# An antibody interface on ComFB

The target is ComFB, a competence protein from bacteria of the order Bacillales.

Target sequence: MAIRNVMEMIVRDVLLNNKQELKLTCSCDRCLNDIMAHALNHLPPRYIVNSDHQPYVRVMHEADRDGAINILRVVTQAAIVVSANPRCQEHKVLR

The site is mostly helical. It includes the stretch from N18 to K23 and a longer one from A63 to I80, with K23 and D64 in loops. Charged residues such as E21, R65, D66 and R73 lie alongside the hydrophobic L22, I69, L72 and I80.

The binder is an antibody Fv, made of the variable domains of a heavy chain (HC) and a light chain (LC).

Starting design: VH: EVQLVESGGGLVQPGGSLRLSCAASGFTISSYEMHWVRQAPGKGLEWVAAIYLSEGSIYYADSVKGRFTISADTSKNTAYLQMNSLRAEDTAVYYCSRGPGSPDNAVWGQGTLVTVSS VL: DIQMTQSPSSLSASVGDRVTITCRASQDIAFFLAWYQQKPGKAPKLLIYSADKLASGVPSRFSGSRSGTDFTLTISSLQPEDFATYYCQQGLTNTATFGQGTKVEIK

Predicted complex (target, then binder):
Amino acid sequence: MAIRNVMEMIVRDVLLNNKQELKLTCSCDRCLNDIMAHALNHLPPRYIVNSDHQPYVRVMHEADRDGAINILRVVTQAAIVVSANPRCQEHKVLR
Amino acid sequence: EVQLVESGGGLVQPGGSLRLSCAASGFTISSYEMHWVRQAPGKGLEWVAAIYLSEGSIYYADSVKGRFTISADTSKNTAYLQMNSLRAEDTAVYYCSRGPGSPDNAVWGQGTLVTVSS
Amino acid sequence: DIQMTQSPSSLSASVGDRVTITCRASQDIAFFLAWYQQKPGKAPKLLIYSADKLASGVPSRFSGSRSGTDFTLTISSLQPEDFATYYCQQGLTNTATFGQGTKVEIK
């Protein structure tokens, strides 16, 4: 039986669902992973036992409106930080 | 009907203390950020403090840090602002609000006047 | 700390005028900008959230826009009930910051 931080999936979903409106300077996998890591390091973890997807889905559905907005704030702050100093600058063909 | 009702304002001397209450009805405060915002006579809006009940986080404006304490009692559906070491510049109408930092519709109370004067 | 600089501090206008109010953030706040209306003796009322989205029950003559860290509230045809003070507010941080306000007065 494994444990997992359910916030990883939530942060990924928030980032991908808002990707266009965030207007990222780079959306390569490295930059997206840097954003996710930065955001996860600024959110309290939420560990569950990963033997069943239903607690995972239930946690996402139980998020209150202000809880969801706070996660979006932290993801947005991470996107701003990463976009200011992208680690993939030598691989940015579009820039 | 969603409502916020502030109470506990009044006249207090510098260095004194006062406790404001914000009673909520029509919604459960535990699902929202609750904020205090003040407005000095003839001045603009100044954010004071927030409590994020689902995350347990608390935030203060620099001007009140160490002097004011925001709290909530979810069993009474009420938020509080304990104000200590009051100064003349704390004179204002104090509003409680659901979500001035939220993209949802904000709800505001009517405000309660705090006057700090000797 | 994020500072919100609002301009003008006041303006005079007639019913039917197009009114534009601006707000500049000192840092990138993405789309986390709201506009409020406040009338004397009343609490603020939300007009615009997420920079350009109209709050429920707000007339369509109100609109918001964003260009980088510059945000604009527009009233396309001013009505008698629109004479009020308007505030912008950033919501990116947990320390919500308001602009200084813009008083819209009858000419």
């Amino acid at each position: 039986m494994a444990i997992r931080n359910v916030m990883e999936m939530i942060v990924r979903d928030v980032l991908l669902n808002n990707k266009q409106e965030l207007k990222l300077t780079c959306s390569c996998d490295r930059c997206l992973n840097d954003i996710m890591a930065h955001a996860l390091n600024h959110l309290p973890p939420r560990y569950i036992v990963n033997s069943d997807h239903q607690p995972y889905v239930r946690v996402m559905h139980e998020a209150d409106r202000d809880g969801a907005i706070n996660i979006l704030r932290v993801v947005t702050q991470a996107a701003i930080v990463v976009s200011a100093n992208p680690r993939c600058q030598e691989h940015k063909v579009l820039r | 009907e969603v409502q916020l009702v502030e109470s506990g304002g009044g006249l207090v001397q510098p260095g004194g203390s006062l406790r404001l209450s914000c009673a909520a009805s029509g919604f459960t405060i535990s699902s929202y950020e609750m904020h205090w915002v003040r407005q000095a006579p003839g001045k603009g809006l100044e954010w004071v403090a927030a409590i994020y009940l689902s995350e347990g986080s608390i935030y203060y404006a620099d001007s009140v840090k160490g002097r004011f304490t925001i709290s909530a009692d979810t069993s009474k559906n009420t938020a509080y602002l304990q104000m200590n070491s009051l100064r003349a510049e704390d004179t204002a109408v104090y509003y409680c609000s659901r979500g001035p930092g939220s993209p949802d519709n904000a709800v505001w109370g009517q405000g309660t006047l705090v006057t700090v004067s000797s | 700390d994020i500072q919100m600089t609002q301009s003008p501090s006041s303006l005079s206008a007639s019913v039917g005028d197009r009114v534009t109010i601006t707000c500049r953030a000192s840092q990138d706040i993405a789309f986390f900008l709201a506009w409020y209306q406040q009338k004397p003796g009343k609490a603020p009322k939300l007009l615009i959230y997420s920079a350009d989205k109209l709050a429920s029950g707000v007339p369509s003559r109100f609109s918001g826009s964003r260009s980088g860290t510059d945000f604009t509230l527009t009233i396309s045809s001013l009505q008698p009930e629109d004479f009020a003070t308007y505030y912008c507010q950033q919501g990116l941080t947990n320390t919500a910051t308001f602009g200084q306000g813009t008083k819209v007065e009858i000419k």

Binder residues always carry HC or LC here, and unprefixed residues belong to the target. Numbering runs sequentially along each chain. Every structure and outcome is computed, with nothing measured in a laboratory. Each candidate is compared with the reference, the best design so far, beginning with the starting design.

## The heavy chain around D66 and R65

The first candidate combines HC Y52->S in CDR-H2 with LC G91->S in CDR-L3, and gives a predicted gain. The tyrosine only grazes N70, whereas the serine hydrogen-bonds to D66, as HC S54 now does too. Small hydroxyl side chains are natural partners for a carboxylate. LC S91 keeps the backbone hydrogen bond to R73 that the glycine makes. Some contacts go: HC Y32 and HC E33 lose their packing and backbone bond, respectively, with D66, and LC L92 loses its backbone bond to Q77. Neither mutation can be credited alone, and both enter the reference.

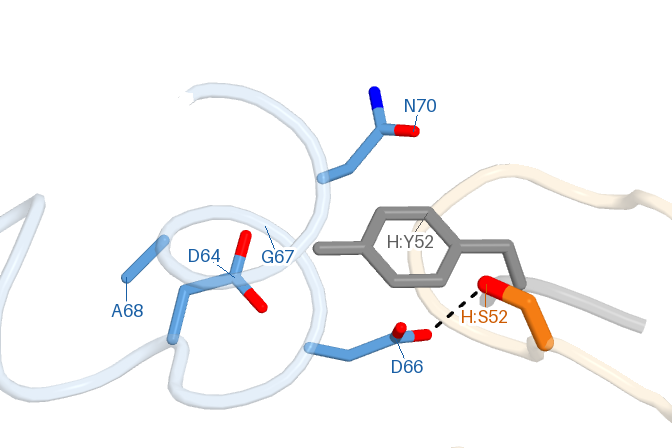
HC Y52->S near D64, D66 and N70, with the old side chain gray, the new one orange and target residues blue. In every panel, a dashed line is a polar contact in that particular model; the description keeps to bonds found in a majority of the models.

HC E33->R in CDR-H1, together with HC N105->E in CDR-H3, brings a further predicted gain. HC E33 forms a salt bridge with R73 but lies near the like charge of D66. Arginine reverses this arrangement, pairing with D66 while sitting close to R73. Meanwhile, HC E105 forms a salt bridge with R65, where the asparagine merely brushes I69. Better charge matching around D66 and R65 is a plausible explanation, although the two contributions cannot be separated. Both mutations are carried forward.

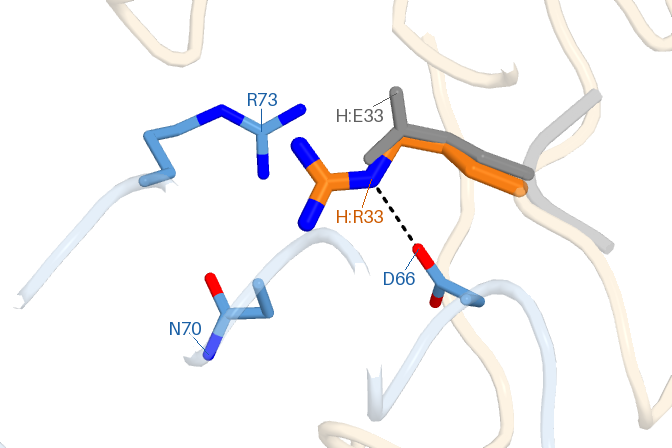
HC E33->R beside D66, N70 and R73.

## CDR-L1 and CDR-H3 along the helices

With LC F31->T in CDR-L1, the result is a predicted loss. The phenylalanine rests against E21, L22 and L72, spanning both stretches of the site, while threonine keeps only a faint contact with E21. LC D52 is no longer close to the like charge of E21, but any relief is evidently too small to compensate. Since this is a single mutation, it is good evidence that the ring's packing matters. The reference keeps phenylalanine.

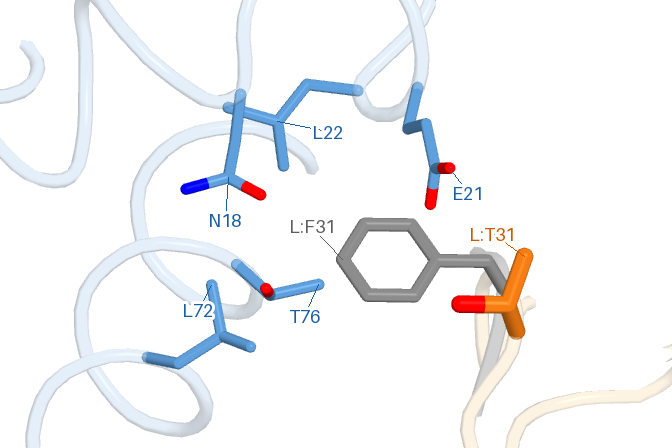
LC F31->T facing E21, L22 and L72.

Pairing LC A30->R in CDR-L1 with LC N94->L in CDR-L3 produces a large predicted loss. The original residues both make only marginal contact. The arginine lies against T76 and I80 and hydrogen-bonds to the backbone of L22, the leucine meets R73, and the charge repulsion between LC D52 and E21 disappears. These contacts look favorable and do not explain the result. The candidate is dropped, a reminder that added contact need not improve a design.

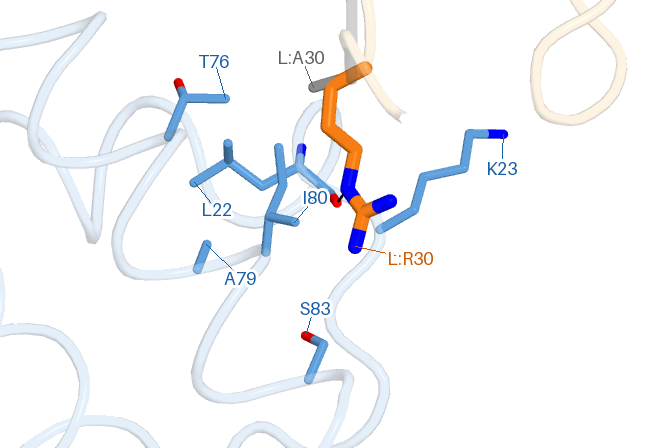
LC A30->R near L22, K23, T76 and I80.

A large predicted loss also follows HC P103->I in CDR-H3 combined with LC F31->G. Isoleucine makes fuller contact with I69 than proline does, but glycine has no lasting contact with the target, so the packing across E21, L22 and L72 is gone. That fits the threonine result. Removing a proline and introducing a glycine may also loosen both loops. Neither mutation is kept.

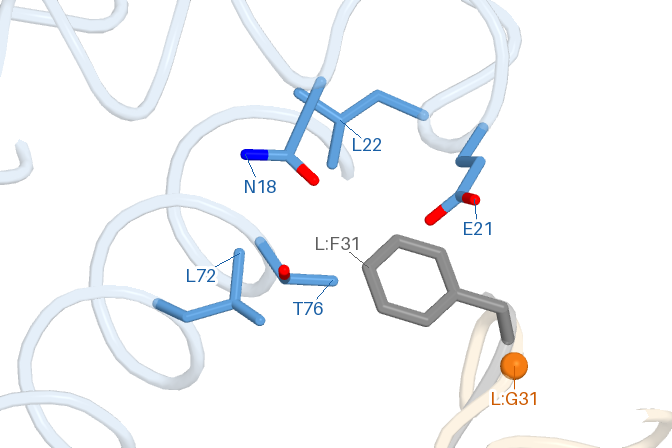
LC F31->G opposite E21, L22 and L72.

On its own, HC G101->K in CDR-H3 causes a large predicted loss. The glycine lies lightly against I69 and R73. Lysine leans on R65 and forms a backbone-to-backbone hydrogen bond with I69, but other contacts break. HC S31 loses its backbone bond to R65, HC R33 its salt bridge with D66, and HC S54 its hydrogen bond to D64. The likely reading is that a long, positive side chain cannot fit here without displacing the heavy chain from its partners. Glycine stays.

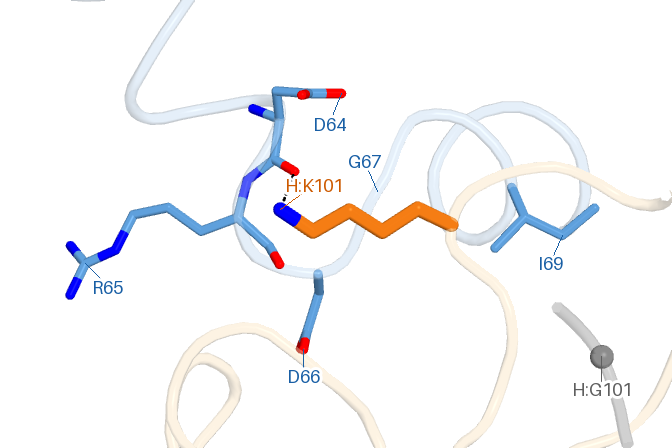
HC G101->K near R65, D66 and I69, with the old binder superimposed on the new pose.

## CDR-H1 and the light-chain loops

HC S31->G in CDR-H1 with HC E105->D leaves the prediction essentially unchanged. HC S31 binds R65 and D66 backbone to backbone, which glycine does equally well. Aspartate, though shorter than glutamate, preserves the salt bridge with R65. Each replacement retains the chemical group that makes the contact, which probably accounts for the tie. The reference remains as it is.

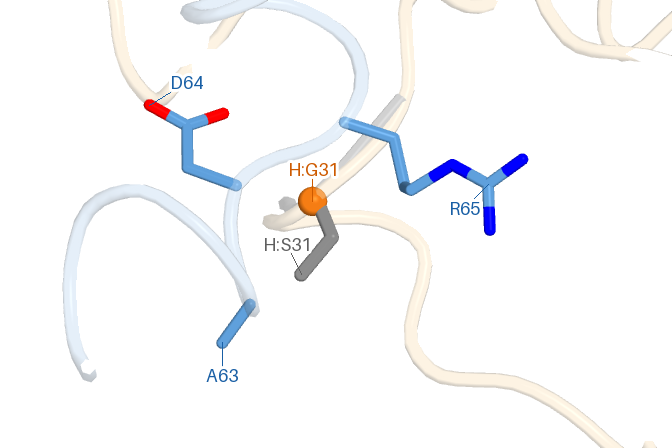
HC S31->G alongside A63, D64 and R65.

For HC P103->S with LC F31->L, the outcome is a predicted loss. Serine, like proline, only skims I69. Leucine still meets E21 but no longer reaches L22 or L72. Hydrophobic character alone may therefore be insufficient at LC position 31, where the ring offers more length and a broad face. The serine could contribute to the loss as well, and both are set aside.

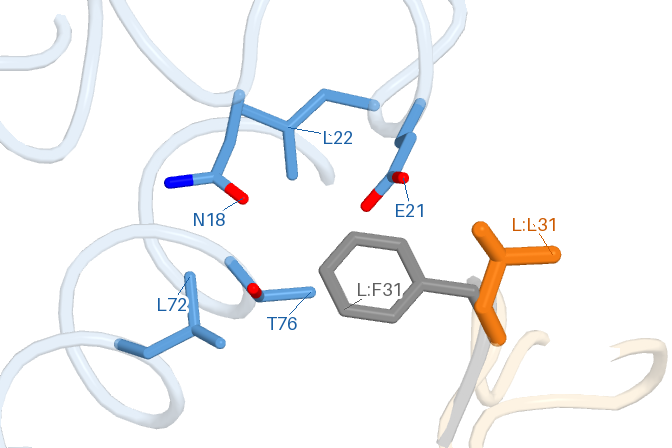
LC F31->L near E21, L22 and L72.

Combining HC S31->T with LC L92->Q in CDR-L3 leads to a large predicted loss. Threonine preserves the backbone bonds to R65 and D66 and adds contact with D64. The change at the other position is greater. In the current reference, LC L92 nestles against T76 and Q77 and makes backbone hydrogen bonds to R73 and Q77, whereas glutamine is left with only a hydrogen bond to Q77. This makes the loss of leucine the likelier cause, though it is not isolated. The pair is discarded.

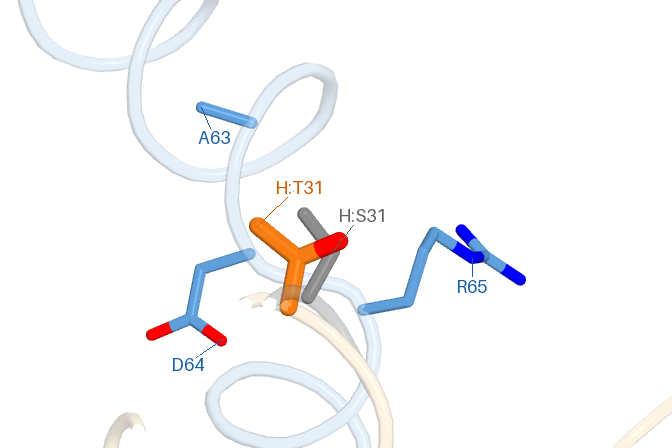
HC S31->T next to A63, D64 and R65.

HC Y32->T in CDR-H1 and LC L92->N together give a large predicted loss. In the reference, the tyrosine lies against R65 and the leucine against T76 and Q77. With both replaced by smaller polar residues, the complex has no reliably predicted arrangement, so no new contacts can be described. Weakening two separate parts of the interface at once may be responsible. The reference holds.

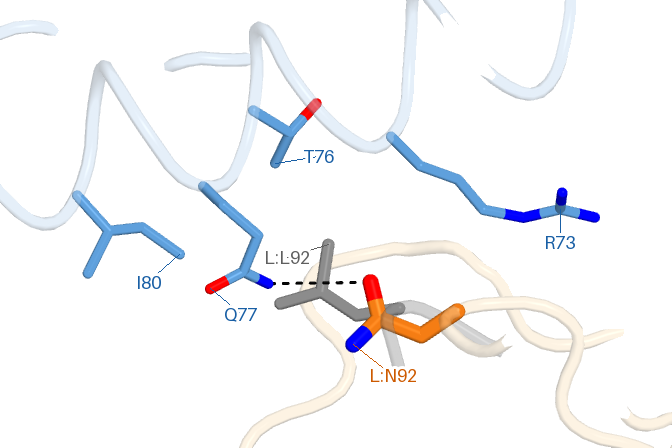
LC L92->N with R73, T76, Q77 and I80.

When HC S31->R accompanies LC L92->Q, there is again a large predicted loss. Arginine maintains the backbone bonds to R65 and D66. This time glutamine contacts T76 and hydrogen-bonds to Q77 and the backbone of R73, yet it lacks leucine's packing against Q77. Both candidates with this glutamine fare badly, suggesting that polar bonds replace that nonpolar fit poorly. Both also enlarge HC S31, however, which remains a possible cause. Neither change is adopted.

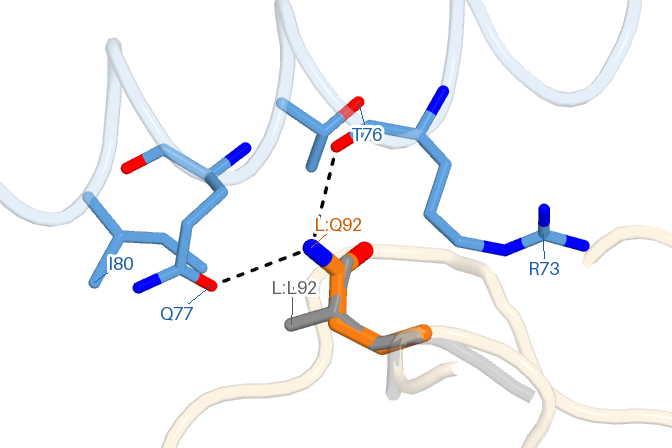
LC L92->Q against R73, T76 and Q77.

HC S31->T paired with LC F32->Q in CDR-L1 registers a large predicted loss. The backbone bonds at HC position 31 survive once more. LC F32 covers L72, R73 and T76, but glutamine hardly engages them. New contacts between LC L92 and I80, and between LC N94 and R73, do not rescue the design. Losing the aromatic surface is the more visible explanation, although threonine may share the blame. The candidate goes no further.

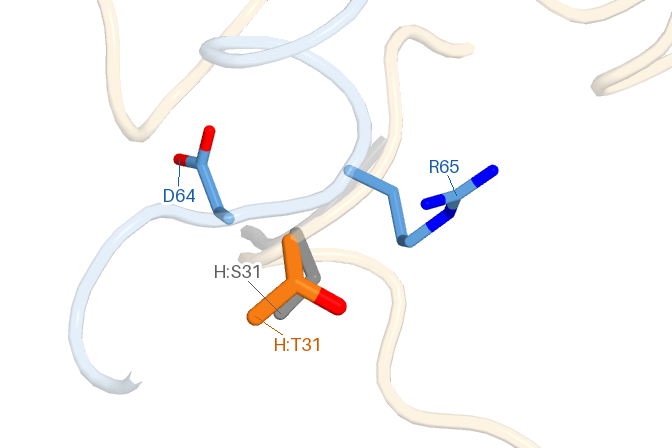
HC S31->T beside D64 and R65.

## LC positions 30 to 32 and 92

The single mutation LC F32->W yields a predicted gain. Tryptophan retains the contacts with L72, R73 and T76, extends to I69, and hydrogen-bonds to T76. Its indole offers a larger flat surface than a phenyl ring, plus an NH donor, which appears to suit this mixed patch of helix. HC S54 gives up its hydrogen bond to D66, but the balance is favorable, and tryptophan joins the reference.

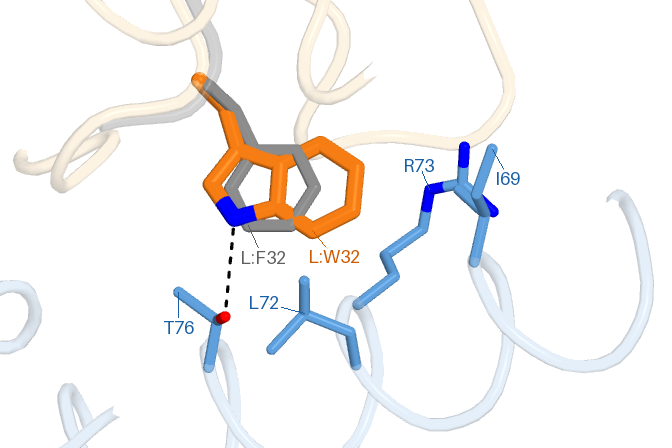
LC F32->W over I69, L72, R73 and T76.

Against this new reference, LC F31->L with LC L92->M shows a large predicted loss. As before, leucine at LC position 31 contacts E21 and misses L22 and L72. Methionine preserves the packing against T76 and Q77 and the backbone bond to Q77, but loses the one to R73. HC S54 regains its bond to D66 without offsetting these changes. Both mutations remove contacts and may both contribute, so the reference stands.

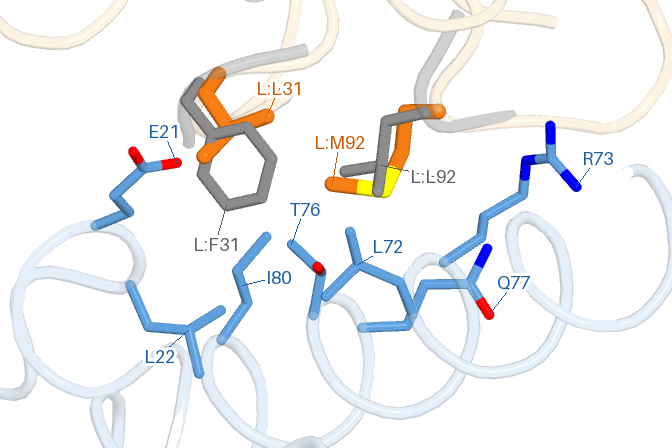
LC L92->M and LC F31->L near E21, L22, L72, R73, T76 and Q77.

A predicted loss results from LC A30->H with LC F31->I. Histidine does more than alanine, touching L22 and T76 and hydrogen-bonding to the backbone of E21 and L22. Isoleucine, however, has only glancing contact with E21. The neighboring histidine apparently cannot make up for the missing phenylalanine, and the pair is not retained.

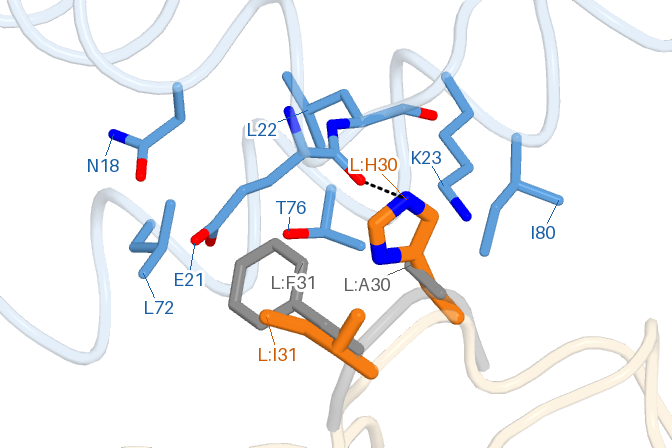
LC A30->H and LC F31->I near E21, L22, L72 and T76.

LC F31->M with LC W32->Q ends in a large predicted loss. Methionine lies against K23 instead of E21, L22 and L72. Glutamine just reaches T76, giving up tryptophan's broad contact and its hydrogen bond. HC P103 also loses its packing against I69, and LC L92 its backbone bond to R73. Contacts gained between HC S54 and D66, and between LC L92 and I80, are not enough. The result fits the earlier evidence for both rings, and the reference is unchanged.

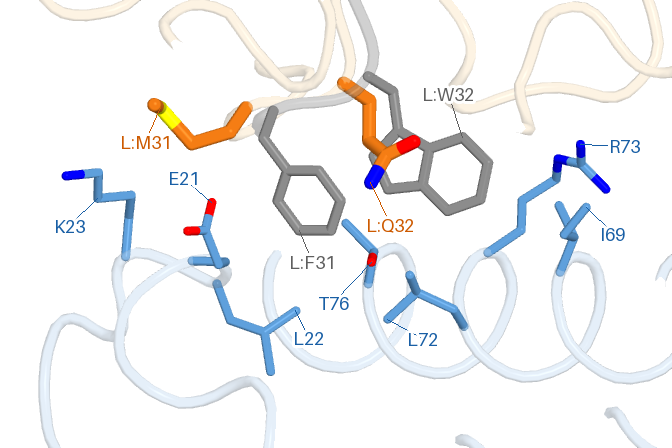
LC F31->M and LC W32->Q facing E21, L22, K23, L72, R73 and T76.

## The whole interface

The best design carries HC E33->R, HC Y52->S, HC N105->E, LC F32->W and LC G91->S. It represents a large predicted gain over the start, and its interface is modelled with confidence.

Final design: VH: EVQLVESGGGLVQPGGSLRLSCAASGFTISSYRMHWVRQAPGKGLEWVAAISLSEGSIYYADSVKGRFTISADTSKNTAYLQMNSLRAEDTAVYYCSRGPGSPDEAVWGQGTLVTVSS VL: DIQMTQSPSSLSASVGDRVTITCRASQDIAFWLAWYQQKPGKAPKLLIYSADKLASGVPSRFSGSRSGTDFTLTISSLQPEDFATYYCQQSLTNTATFGQGTKVEIK

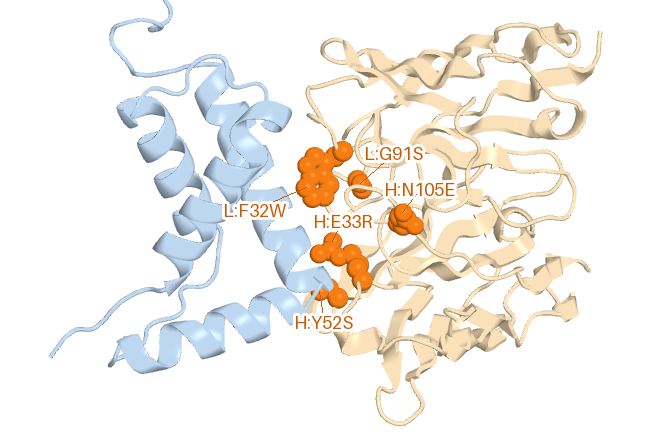
The final complex, with the target pale blue, the binder pale orange and side chains that differ from the start as orange spheres.

The predictions favor adjacent aromatic residues in CDR-L1: phenylalanine at LC 31 across E21, L22 and L72, and tryptophan at LC 32 over I69, L72, R73 and T76. Single mutations support both choices. Leucine is favored at LC 92 against T76 and Q77, although its replacements are only tested in pairs.

Around D66, the favored combination is a positive residue at HC 33 and small hydroxyl residues at HC 52 and HC 54. Near R65, it is HC Y32 and an acidic CDR-H3. HC D104 supplies that salt bridge in the final model, while the one seen earlier from HC E105 is absent. HC 31 works through its backbone and appears content with serine or glycine.

The predictions argue against replacing either CDR-L1 ring with a nonaromatic residue, making LC 92 polar, or putting a long positive side chain in place of HC G101. They also give no support to enlarging LC A30 simply to add contacts.